Antibody Fv variants against a Burkholderia pseudomallei DUF551 protein

The target was a DUF551 domain-containing protein from Burkholderia pseudomallei: MRFHVKTPSTFDWIRVSDKLPPVASRGHLSEYMLVTVADQFRYVDIDRYDHRSHAWEAHGARPTHWLPLPSPAPVAFDELKA

The starting binder was an antibody Fv: VH: QVQLQESGPGLVKPSETLSLTCTVSGFSVSGRRLHWVRQAPGKGLEWLGVIVPGDRAIYNTPFTSRLTISVDTSKNQFSLKLSSVTAADTAVYYCARLELGPKWHWGQGTLVTVSS VL: EIVLTQSPDFQSVTPKEKVTITCRASQSIGRYLHWYQQKPDQSPKLLIKHATTLESGIPSRFSGSGSGTDFTLTINSLEAEDAATYYCQQYYTSPWTFGQGTKLEIK

Predicted complex (target, then binder):
Amino acid sequence: MRFHVKTPSTFDWIRVSDKLPPVASRGHLSEYMLVTVADQFRYVDIDRYDHRSHAWEAHGARPTHWLPLPSPAPVAFDELKA
Amino acid sequence: QVQLQESGPGLVKPSETLSLTCTVSGFSVSGRRLHWVRQAPGKGLEWLGVIVPGDRAIYNTPFTSRLTISVDTSKNQFSLKLSSVTAADTAVYYCARLELGPKWHWGQGTLVTVSS
Amino acid sequence: EIVLTQSPDFQSVTPKEKVTITCRASQSIGRYLHWYQQKPDQSPKLLIKHATTLESGIPSRFSGSGSGTDFTLTINSLEAEDAATYYCQQYYTSPWTFGQGTKLEIK
Repeated sequence: MRFHVKTPSTFDWIRVSDKLPPVASRGHLSEYMLVTVADQFRYVDIDRYDHRSHAWEAHGARPTHWLPLPSPAPVAFDELKA
Repeated sequence: QVQLQESGPGLVKPSETLSLTCTVSGFSVSGRRLHWVRQAPGKGLEWLGVIVPGDRAIYNTPFTSRLTISVDTSKNQFSLKLSSVTAADTAVYYCARLELGPKWHWGQGTLVTVSS
Repeated sequence: EIVLTQSPDFQSVTPKEKVTITCRASQSIGRYLHWYQQKPDQSPKLLIKHATTLESGIPSRFSGSGSGTDFTLTINSLEAEDAATYYCQQYYTSPWTFGQGTKLEIK
């Protein structure tokens, strides 16, 4: 992967009105997601959705979009040193 | 362990600026949602505002012209300045962290009296 | 701004009785409501989250119900240590607001 970092504004955000984050296995909670929170200004934070209570845990009804968290960076650098 | 502690003058004269600092240990103030809440003597709780990721503040509507909430990451502190105070601003002021979900970590509170 | 109106403002109650406190929101807030207990000279303590979910470590005599605009905190078999002021708080949207409080005293 090249090391240039882009602002995620070009990512394909998922509208909450179109789809809610899926339940994580064996539960009523989603995984933690990136959320766009719409308030006095828009900002990005982390939250998760509780399908039992039909609620976001931290931001109320203010999340408008969500995106899955990326997988952790791989540890391939350590293997090159072996 | 998480700890928050308010500090500042307990007495402020009318028309002056109320200035409080919250000193934090057990976590970094950087990138956290950090709140100020107050409670007038014998009254209910009033949310004042929050710093959010990106170090910007969201303010309760009546306070947008008088209130500044800011963070100082080098000192691991965040602060409140409320200008043009009156007797109606007499209250116990709490700083608080709201984690993911509804779990609040509260400071002990500090009474600020506005009196001439 | 969303106004939360609690009822009653004050109640004096005999130990072991059931207590019901209500909170009415000025608009629908789904289940985006928390209940707090505050004892004198202390910061508030979370009891019920998301209208109905008991917080870890809170005695099972506390329960919450409701959604939309009408919410209830129930204390089954009140204990002396439950003498406190109780607040509902909405986190549906900014500004976050609290009810005016319900003070419970024990006879």

The site spanned strands and loops, mostly between target Asp39 and Arg62. Heavy-chain CDR-H2 lay against the target's Phe41 and Tyr43, while CDR-H1 paired with its Asp45 and CDR-H3 reached its Tyr32 and Ile46. The light chain mainly covered target Arg52 to Ala61, often hydrogen bonding to the backbone. Numbering runs sequentially along each chain and follows no antibody scheme. All structures and outcomes here were computed, and none was measured. Each mutant was built on the best design so far, the incumbent, and compared with it.

The first mutant was light-chain Tyr92Gly, in CDR-L3. The tyrosine had rested against target Ala61, and their backbones shared a hydrogen bond. Predicted binding was weakened relative to the incumbent, so the starting design stayed. Glycine only grazed target Ala61 and Arg62, and light-chain Tyr32 lost its bond to the backbone of target Trp56, although light-chain His50 gained contact with target Ala55. Besides removing the ring, glycine probably loosened a backbone that needed to hold its shape.

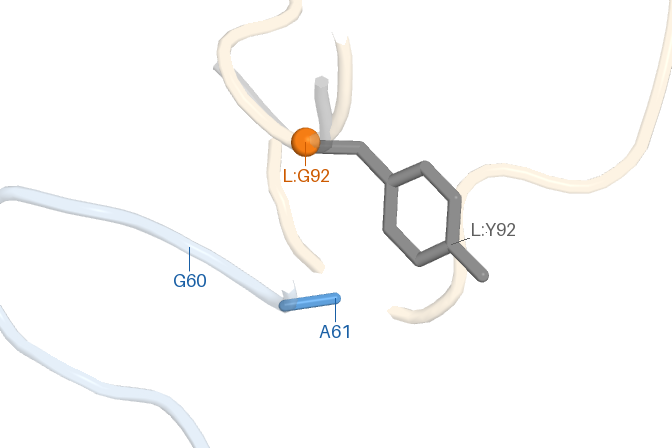
Light-chain Tyr92Gly beside target Gly60 and Ala61, with the old side chain in gray, the new residue in orange and the target in blue. Here and below, any dashes link polar atoms that lie close in one sampled model; a bond that most other predictions lack is treated as absent in the text.

Heavy-chain Arg56Thr changed a CDR-H2 residue that lay against target Phe41. Next to the incumbent, this mutant was predicted to bind far worse, and it was dropped. It could not be placed reliably on the target, so there were no new contacts to read. Arginine can lay its long chain and flat guanidinium group over an aromatic ring, and a short, branched threonine may have lacked the reach.

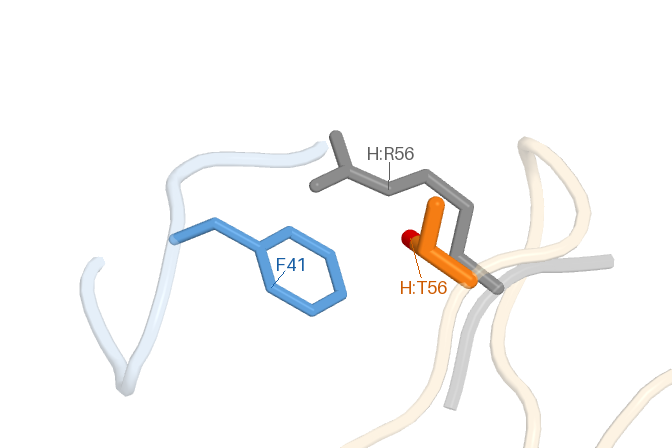
Heavy-chain Arg56Thr with target Phe41.

Heavy-chain Pro53Phe, in the same loop, replaced a proline nestled against target Tyr43 and Asp45. Introducing it left predicted binding about steady, and the incumbent was retained. Phenylalanine gave up those contacts and merely brushed target Val44. The contacts did not explain why this cost so little, though the proline's packing may have been a minor contribution.

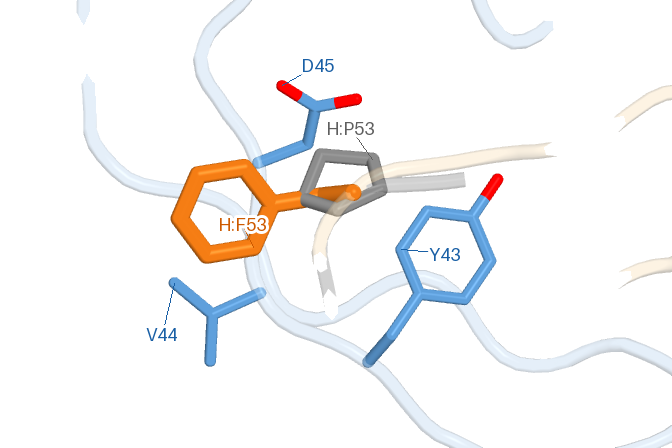
Heavy-chain Pro53Phe with target Tyr43, Val44 and Asp45.

Light-chain Arg31Ser altered CDR-L1, where the arginine had hydrogen bonded to the backbone of target Arg52 and touched target Ser53. This edit amounted to a predicted upgrade to binding, and the mutant became the incumbent. Serine kept the contact with target Ser53 and bonded to that residue's backbone instead. A short hydroxyl side chain may have supplied a backbone bond without the cost of ordering a flexible arginine, or of holding a positive charge near target Arg52.

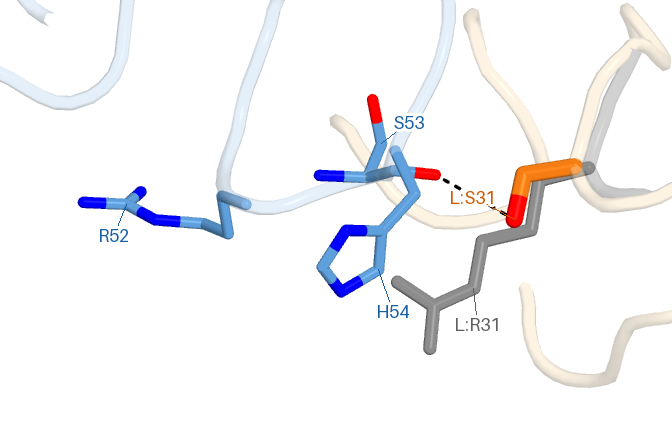
Light-chain Arg31Ser with target Arg52, Ser53 and His54.

Light-chain Trp96Gly removed a CDR-L3 indole that made only glancing contact with target Ala58 and Arg62. Here the edit lowered predicted binding and was not kept. Glycine had no consistent contact with the target. Light-chain Ser31 lost its bond to target Ser53, and light-chain Tyr32 lost both its bond and its packing with target Trp56, while heavy-chain Gly101 gained a backbone bond to target Tyr32. Such scattered changes suggested that the tryptophan supported the arrangement of the surrounding loops.

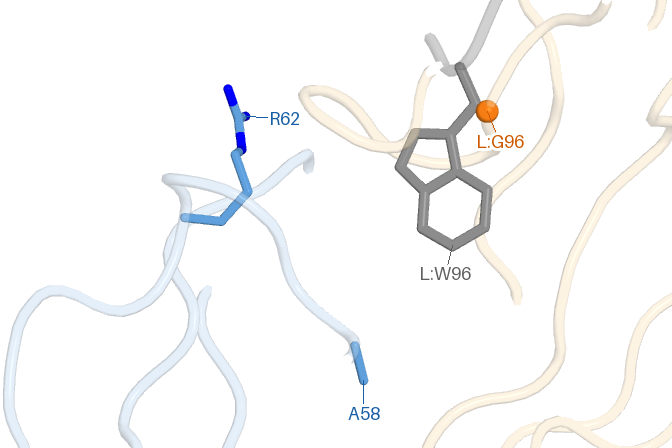
Light-chain Trp96Gly with target Ala58 and Arg62.

Light-chain Tyr32Leu replaced a CDR-L1 tyrosine that sat against target Ala55, Trp56, Gly60 and Ala61 and hydrogen bonded to the target backbone at Trp56 and Gly60. The mutant's affinity was estimated to be lower than that of the incumbent, which stayed. Leucine reached only target Ala55. Light-chain Ser31 also came away from target Ser53, and light-chain Tyr91 lost its bond to the backbone of target Trp56. This patch apparently suited a broad ring with a polar tip, and leucine offered neither.

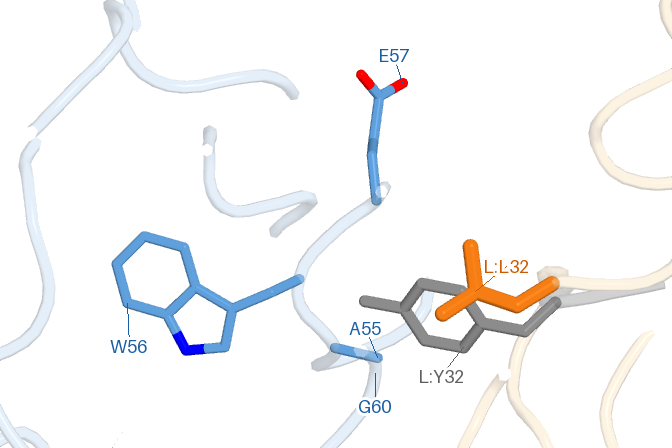
Light-chain Tyr32Leu with target Ala55, Trp56, Glu57 and Gly60, the old binder superimposed on the new pose.

Heavy-chain Arg33Leu changed the CDR-H1 arginine that formed a salt bridge with target Asp45 and both touched and hydrogen bonded to target His59. The prediction was for weakened binding relative to the incumbent, and the edit was discarded. Leucine retained only the packing against target His59. Across the interface, light-chain Ser31 lost its hold on target Ser53, and light-chain Tyr91 its bond to target Trp56. Depriving the target's carboxylate of its charged partner was the likely cost.

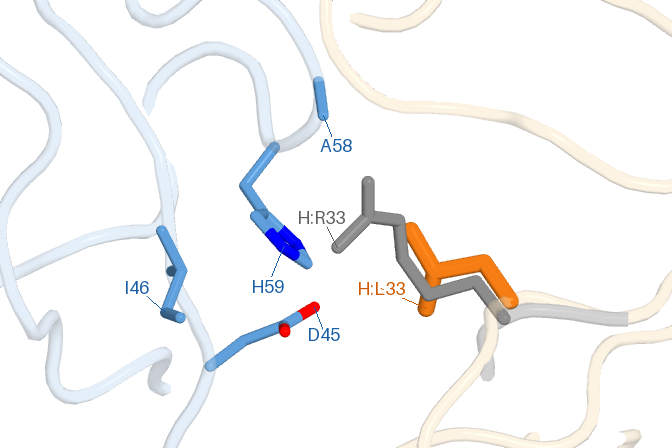
Heavy-chain Arg33Leu with target Asp45, Ile46, Ala58 and His59.

Heavy-chain Arg33His put an imidazole in place of the same partner of target Asp45 and His59. Compared with the incumbent, this mutant was expected to bind worse, so arginine remained. Histidine hydrogen bonded to target Asp45 and leaned on target His59, but the salt bridge was gone, as was the packing of light-chain Ser31 against target Ser53. A shorter, mostly neutral donor seemed unable to stand in for arginine's charge and reach.

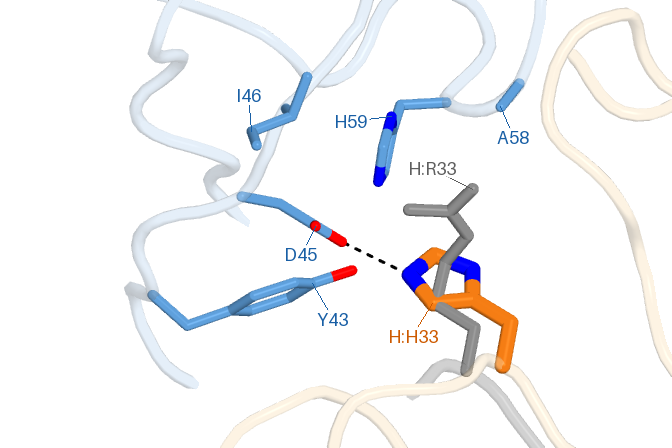
Heavy-chain Arg33His with target Tyr43, Asp45, Ile46, Ala58 and His59.

Heavy-chain Val52Met lengthened a CDR-H2 side chain tucked against target Phe41 and Tyr43. With methionine introduced, modelled binding became far looser, and the incumbent stood. No trustworthy arrangement of the complex emerged. Since both residues are hydrophobic, shape was the more plausible cause, with compact valine fitting beside the rings better than a long, flexible chain.

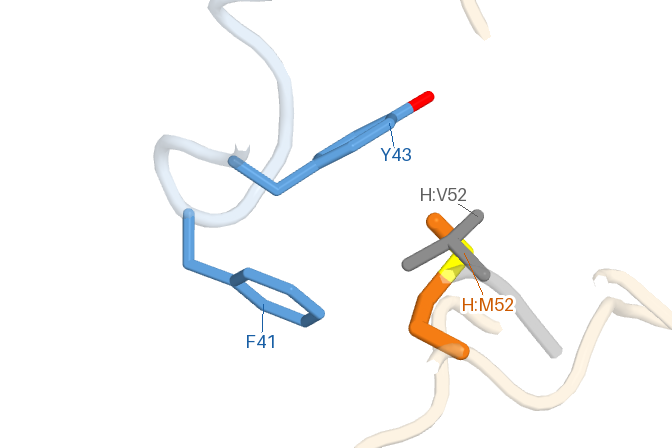
Heavy-chain Val52Met with target Phe41 and Tyr43.

Heavy-chain Leu98Gln changed a CDR-H3 leucine that had no persistent contact with the target. This one could be thought of as a large upgrade to predicted binding, and it joined light-chain Ser31 in the new incumbent. Glutamine hydrogen bonded to the backbone of target Ala58. Heavy-chain Arg33 gained a bond to the backbone of target Ile46 while giving up its packing against target His59, and light-chain Trp96 settled onto target Arg62. The amide probably satisfied a backbone group that leucine could not, and may have helped its neighbours to seat.

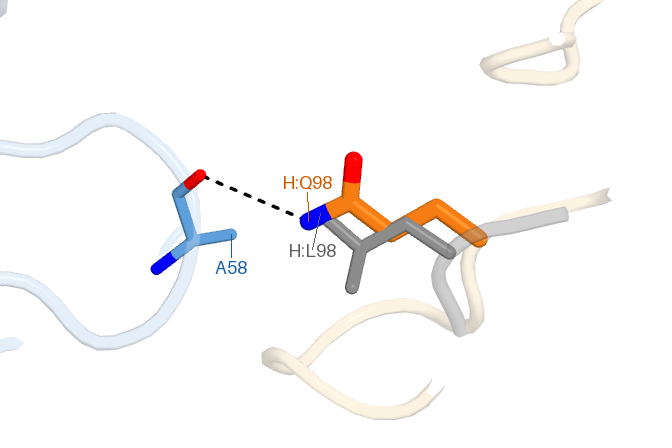
Heavy-chain Leu98Gln with target Ala58.

Heavy-chain Arg33Tyr replaced an arginine that now bonded to target His59 and the backbone of target Ile46, alongside its salt bridge to target Asp45. Here the edit sharply lowered predicted binding and was rejected. The modelled complex was too uncertain to interpret. Like leucine and histidine, tyrosine lacked a dependable positive charge, and its rigid ring may also have been hard to accommodate.

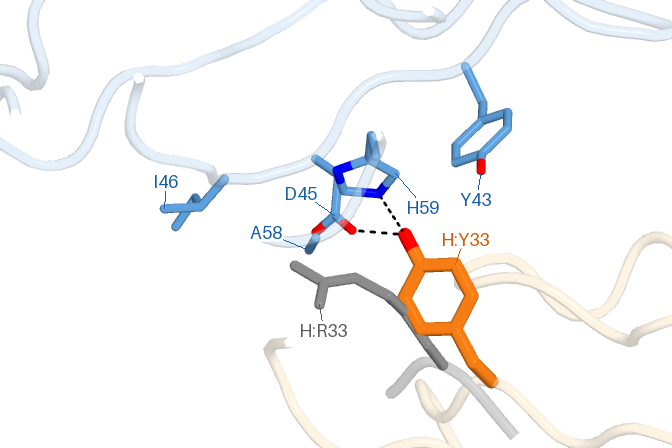
Heavy-chain Arg33Tyr with target Tyr43, Asp45, Ile46, Ala58 and His59.

Heavy-chain Ile58His altered a CDR-H2 residue that fitted against target Asp39, Gln40, Phe41 and Tyr43. Affinity was estimated to be far below that of the incumbent, which was kept. The mutant's position on the target was unreliable, leaving its contacts unknown. Isoleucine presumably gave this partly aromatic surface a close nonpolar fit that a flat, polar imidazole could not reproduce.

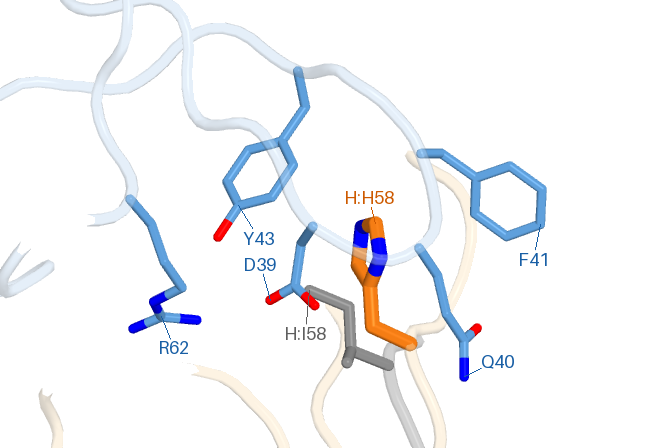
Heavy-chain Ile58His with target Asp39, Gln40, Phe41, Tyr43 and Arg62.

Heavy-chain Val52Phe placed a ring where valine met target Phe41 and Tyr43. Computed binding was weakened relative to the incumbent, and valine stayed. Phenylalanine still touched both target rings, but heavy-chain Pro53 lost contact with target Tyr43 and Asp45, and heavy-chain Arg33 lost its bond to target Ile46. New packing of that arginine against target Asp45, and a bond from light-chain Thr53 to target Arg52, did not compensate. Together with the methionine result, this suggested little room for anything bigger than valine.

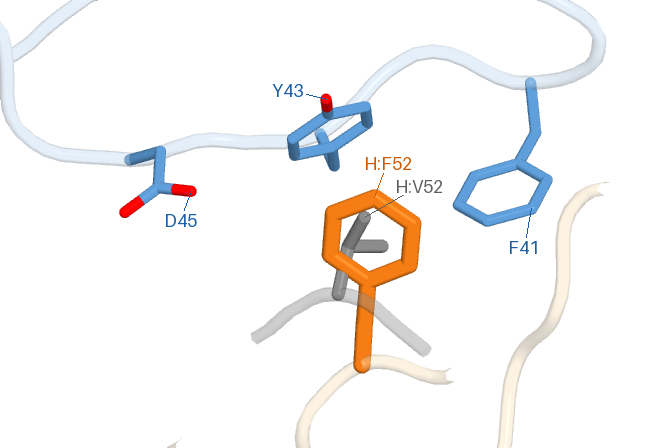
Heavy-chain Val52Phe with target Phe41, Tyr43 and Asp45.

Heavy-chain Tyr59Arg changed a CDR-H2 residue whose backbone hydrogen bonded to target Gln40. Next to the incumbent, the mutant was predicted to bind about equally well, and it was not carried forward. Arginine preserved the bond, and light-chain Thr53 gained one to target Arg52. Because this position engaged the target through its main chain, the side chain probably mattered little.

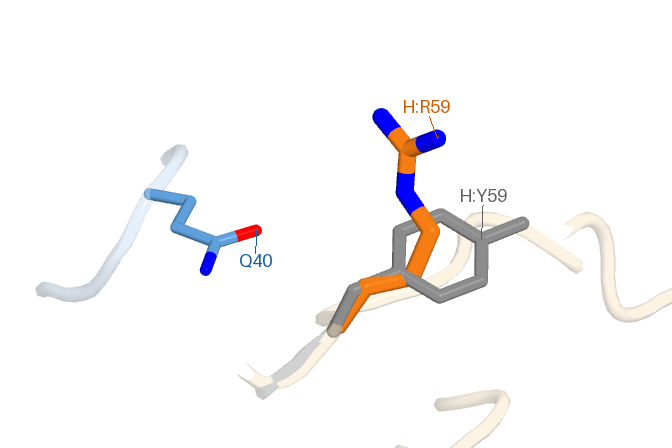
Heavy-chain Tyr59Arg with target Gln40.

Light-chain Thr93Ser took a methyl group from a CDR-L3 residue that just skimmed target Arg62. Introducing it held expected binding roughly steady, and the incumbent remained. Serine made the same marginal contact, suggesting that the methyl group had contributed little.

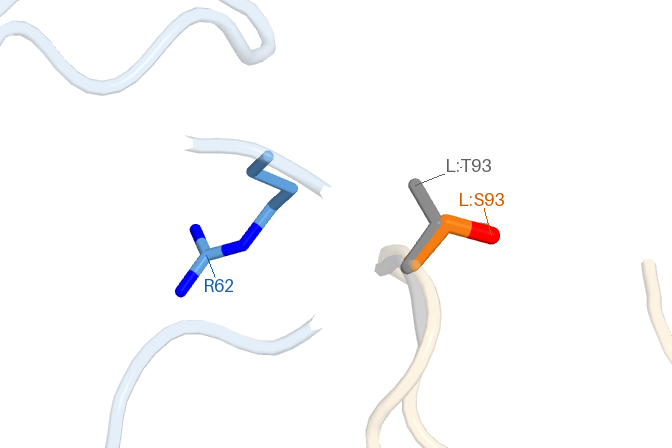
Light-chain Thr93Ser with target Arg62.

Heavy-chain Leu100Met replaced a CDR-H3 leucine that, in the incumbent, rested on target Tyr32. It read as a roughly neutral edit for predicted binding and was not adopted. Methionine touched both target Tyr32 and Ile46. The added contact may have been offset by the cost of ordering a more flexible side chain.

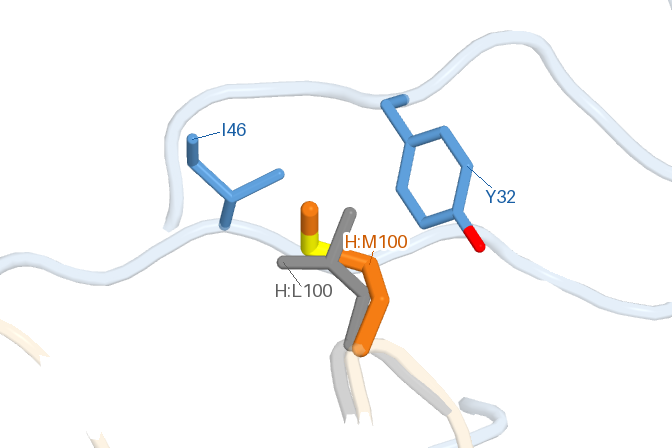
Heavy-chain Leu100Met with target Tyr32 and Ile46.

The best design overall carried light-chain Arg31Ser + heavy-chain Leu98Gln. It was predicted to bind far better than the start, with a confidently modelled interface.

Its sequence was: VH: QVQLQESGPGLVKPSETLSLTCTVSGFSVSGRRLHWVRQAPGKGLEWLGVIVPGDRAIYNTPFTSRLTISVDTSKNQFSLKLSSVTAADTAVYYCARQELGPKWHWGQGTLVTVSS VL: EIVLTQSPDFQSVTPKEKVTITCRASQSIGSYLHWYQQKPDQSPKLLIKHATTLESGIPSRFSGSGSGTDFTLTINSLEAEDAATYYCQQYYTSPWTFGQGTKLEIK

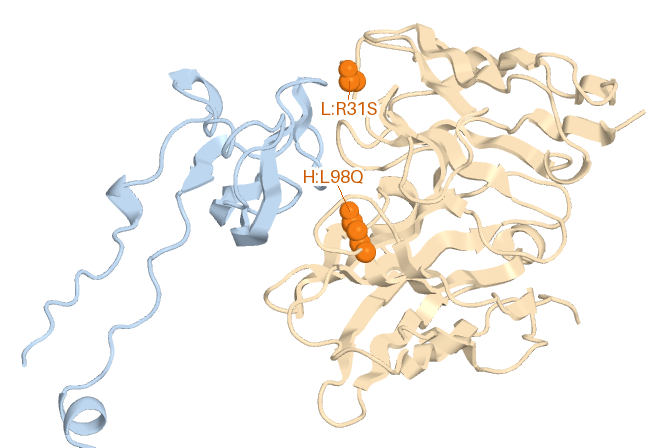
The whole final complex, with the target in pale blue, the binder in pale orange and the side chains from light-chain Arg31Ser + heavy-chain Leu98Gln as orange spheres.

On the heavy-chain side, the predictions favored Arg33 as a long, positively charged partner for target Asp45, and Gln98 as a polar partner for the backbone of target Ala58. Over target Phe41 and Tyr43 they favored the branched aliphatic side chains of heavy-chain Val52 and Ile58, with the long heavy-chain Arg56 alongside. On the light-chain side they favored a small polar Ser31 at target Ser53, the ring and hydroxyl of Tyr32 against the target backbone, and Tyr92 and Trp96 over glycine in CDR-L3. Heavy-chain positions 53, 59 and 100 and light-chain position 93 each tolerated the one alternative tried, without a clear gain. The predictions argued against removing the charge at heavy-chain 33, enlarging heavy-chain 52, shortening heavy-chain 56, making heavy-chain 58 polar, or stripping the rings from light-chain 32, 92 and 96, even where a ring hardly met the target.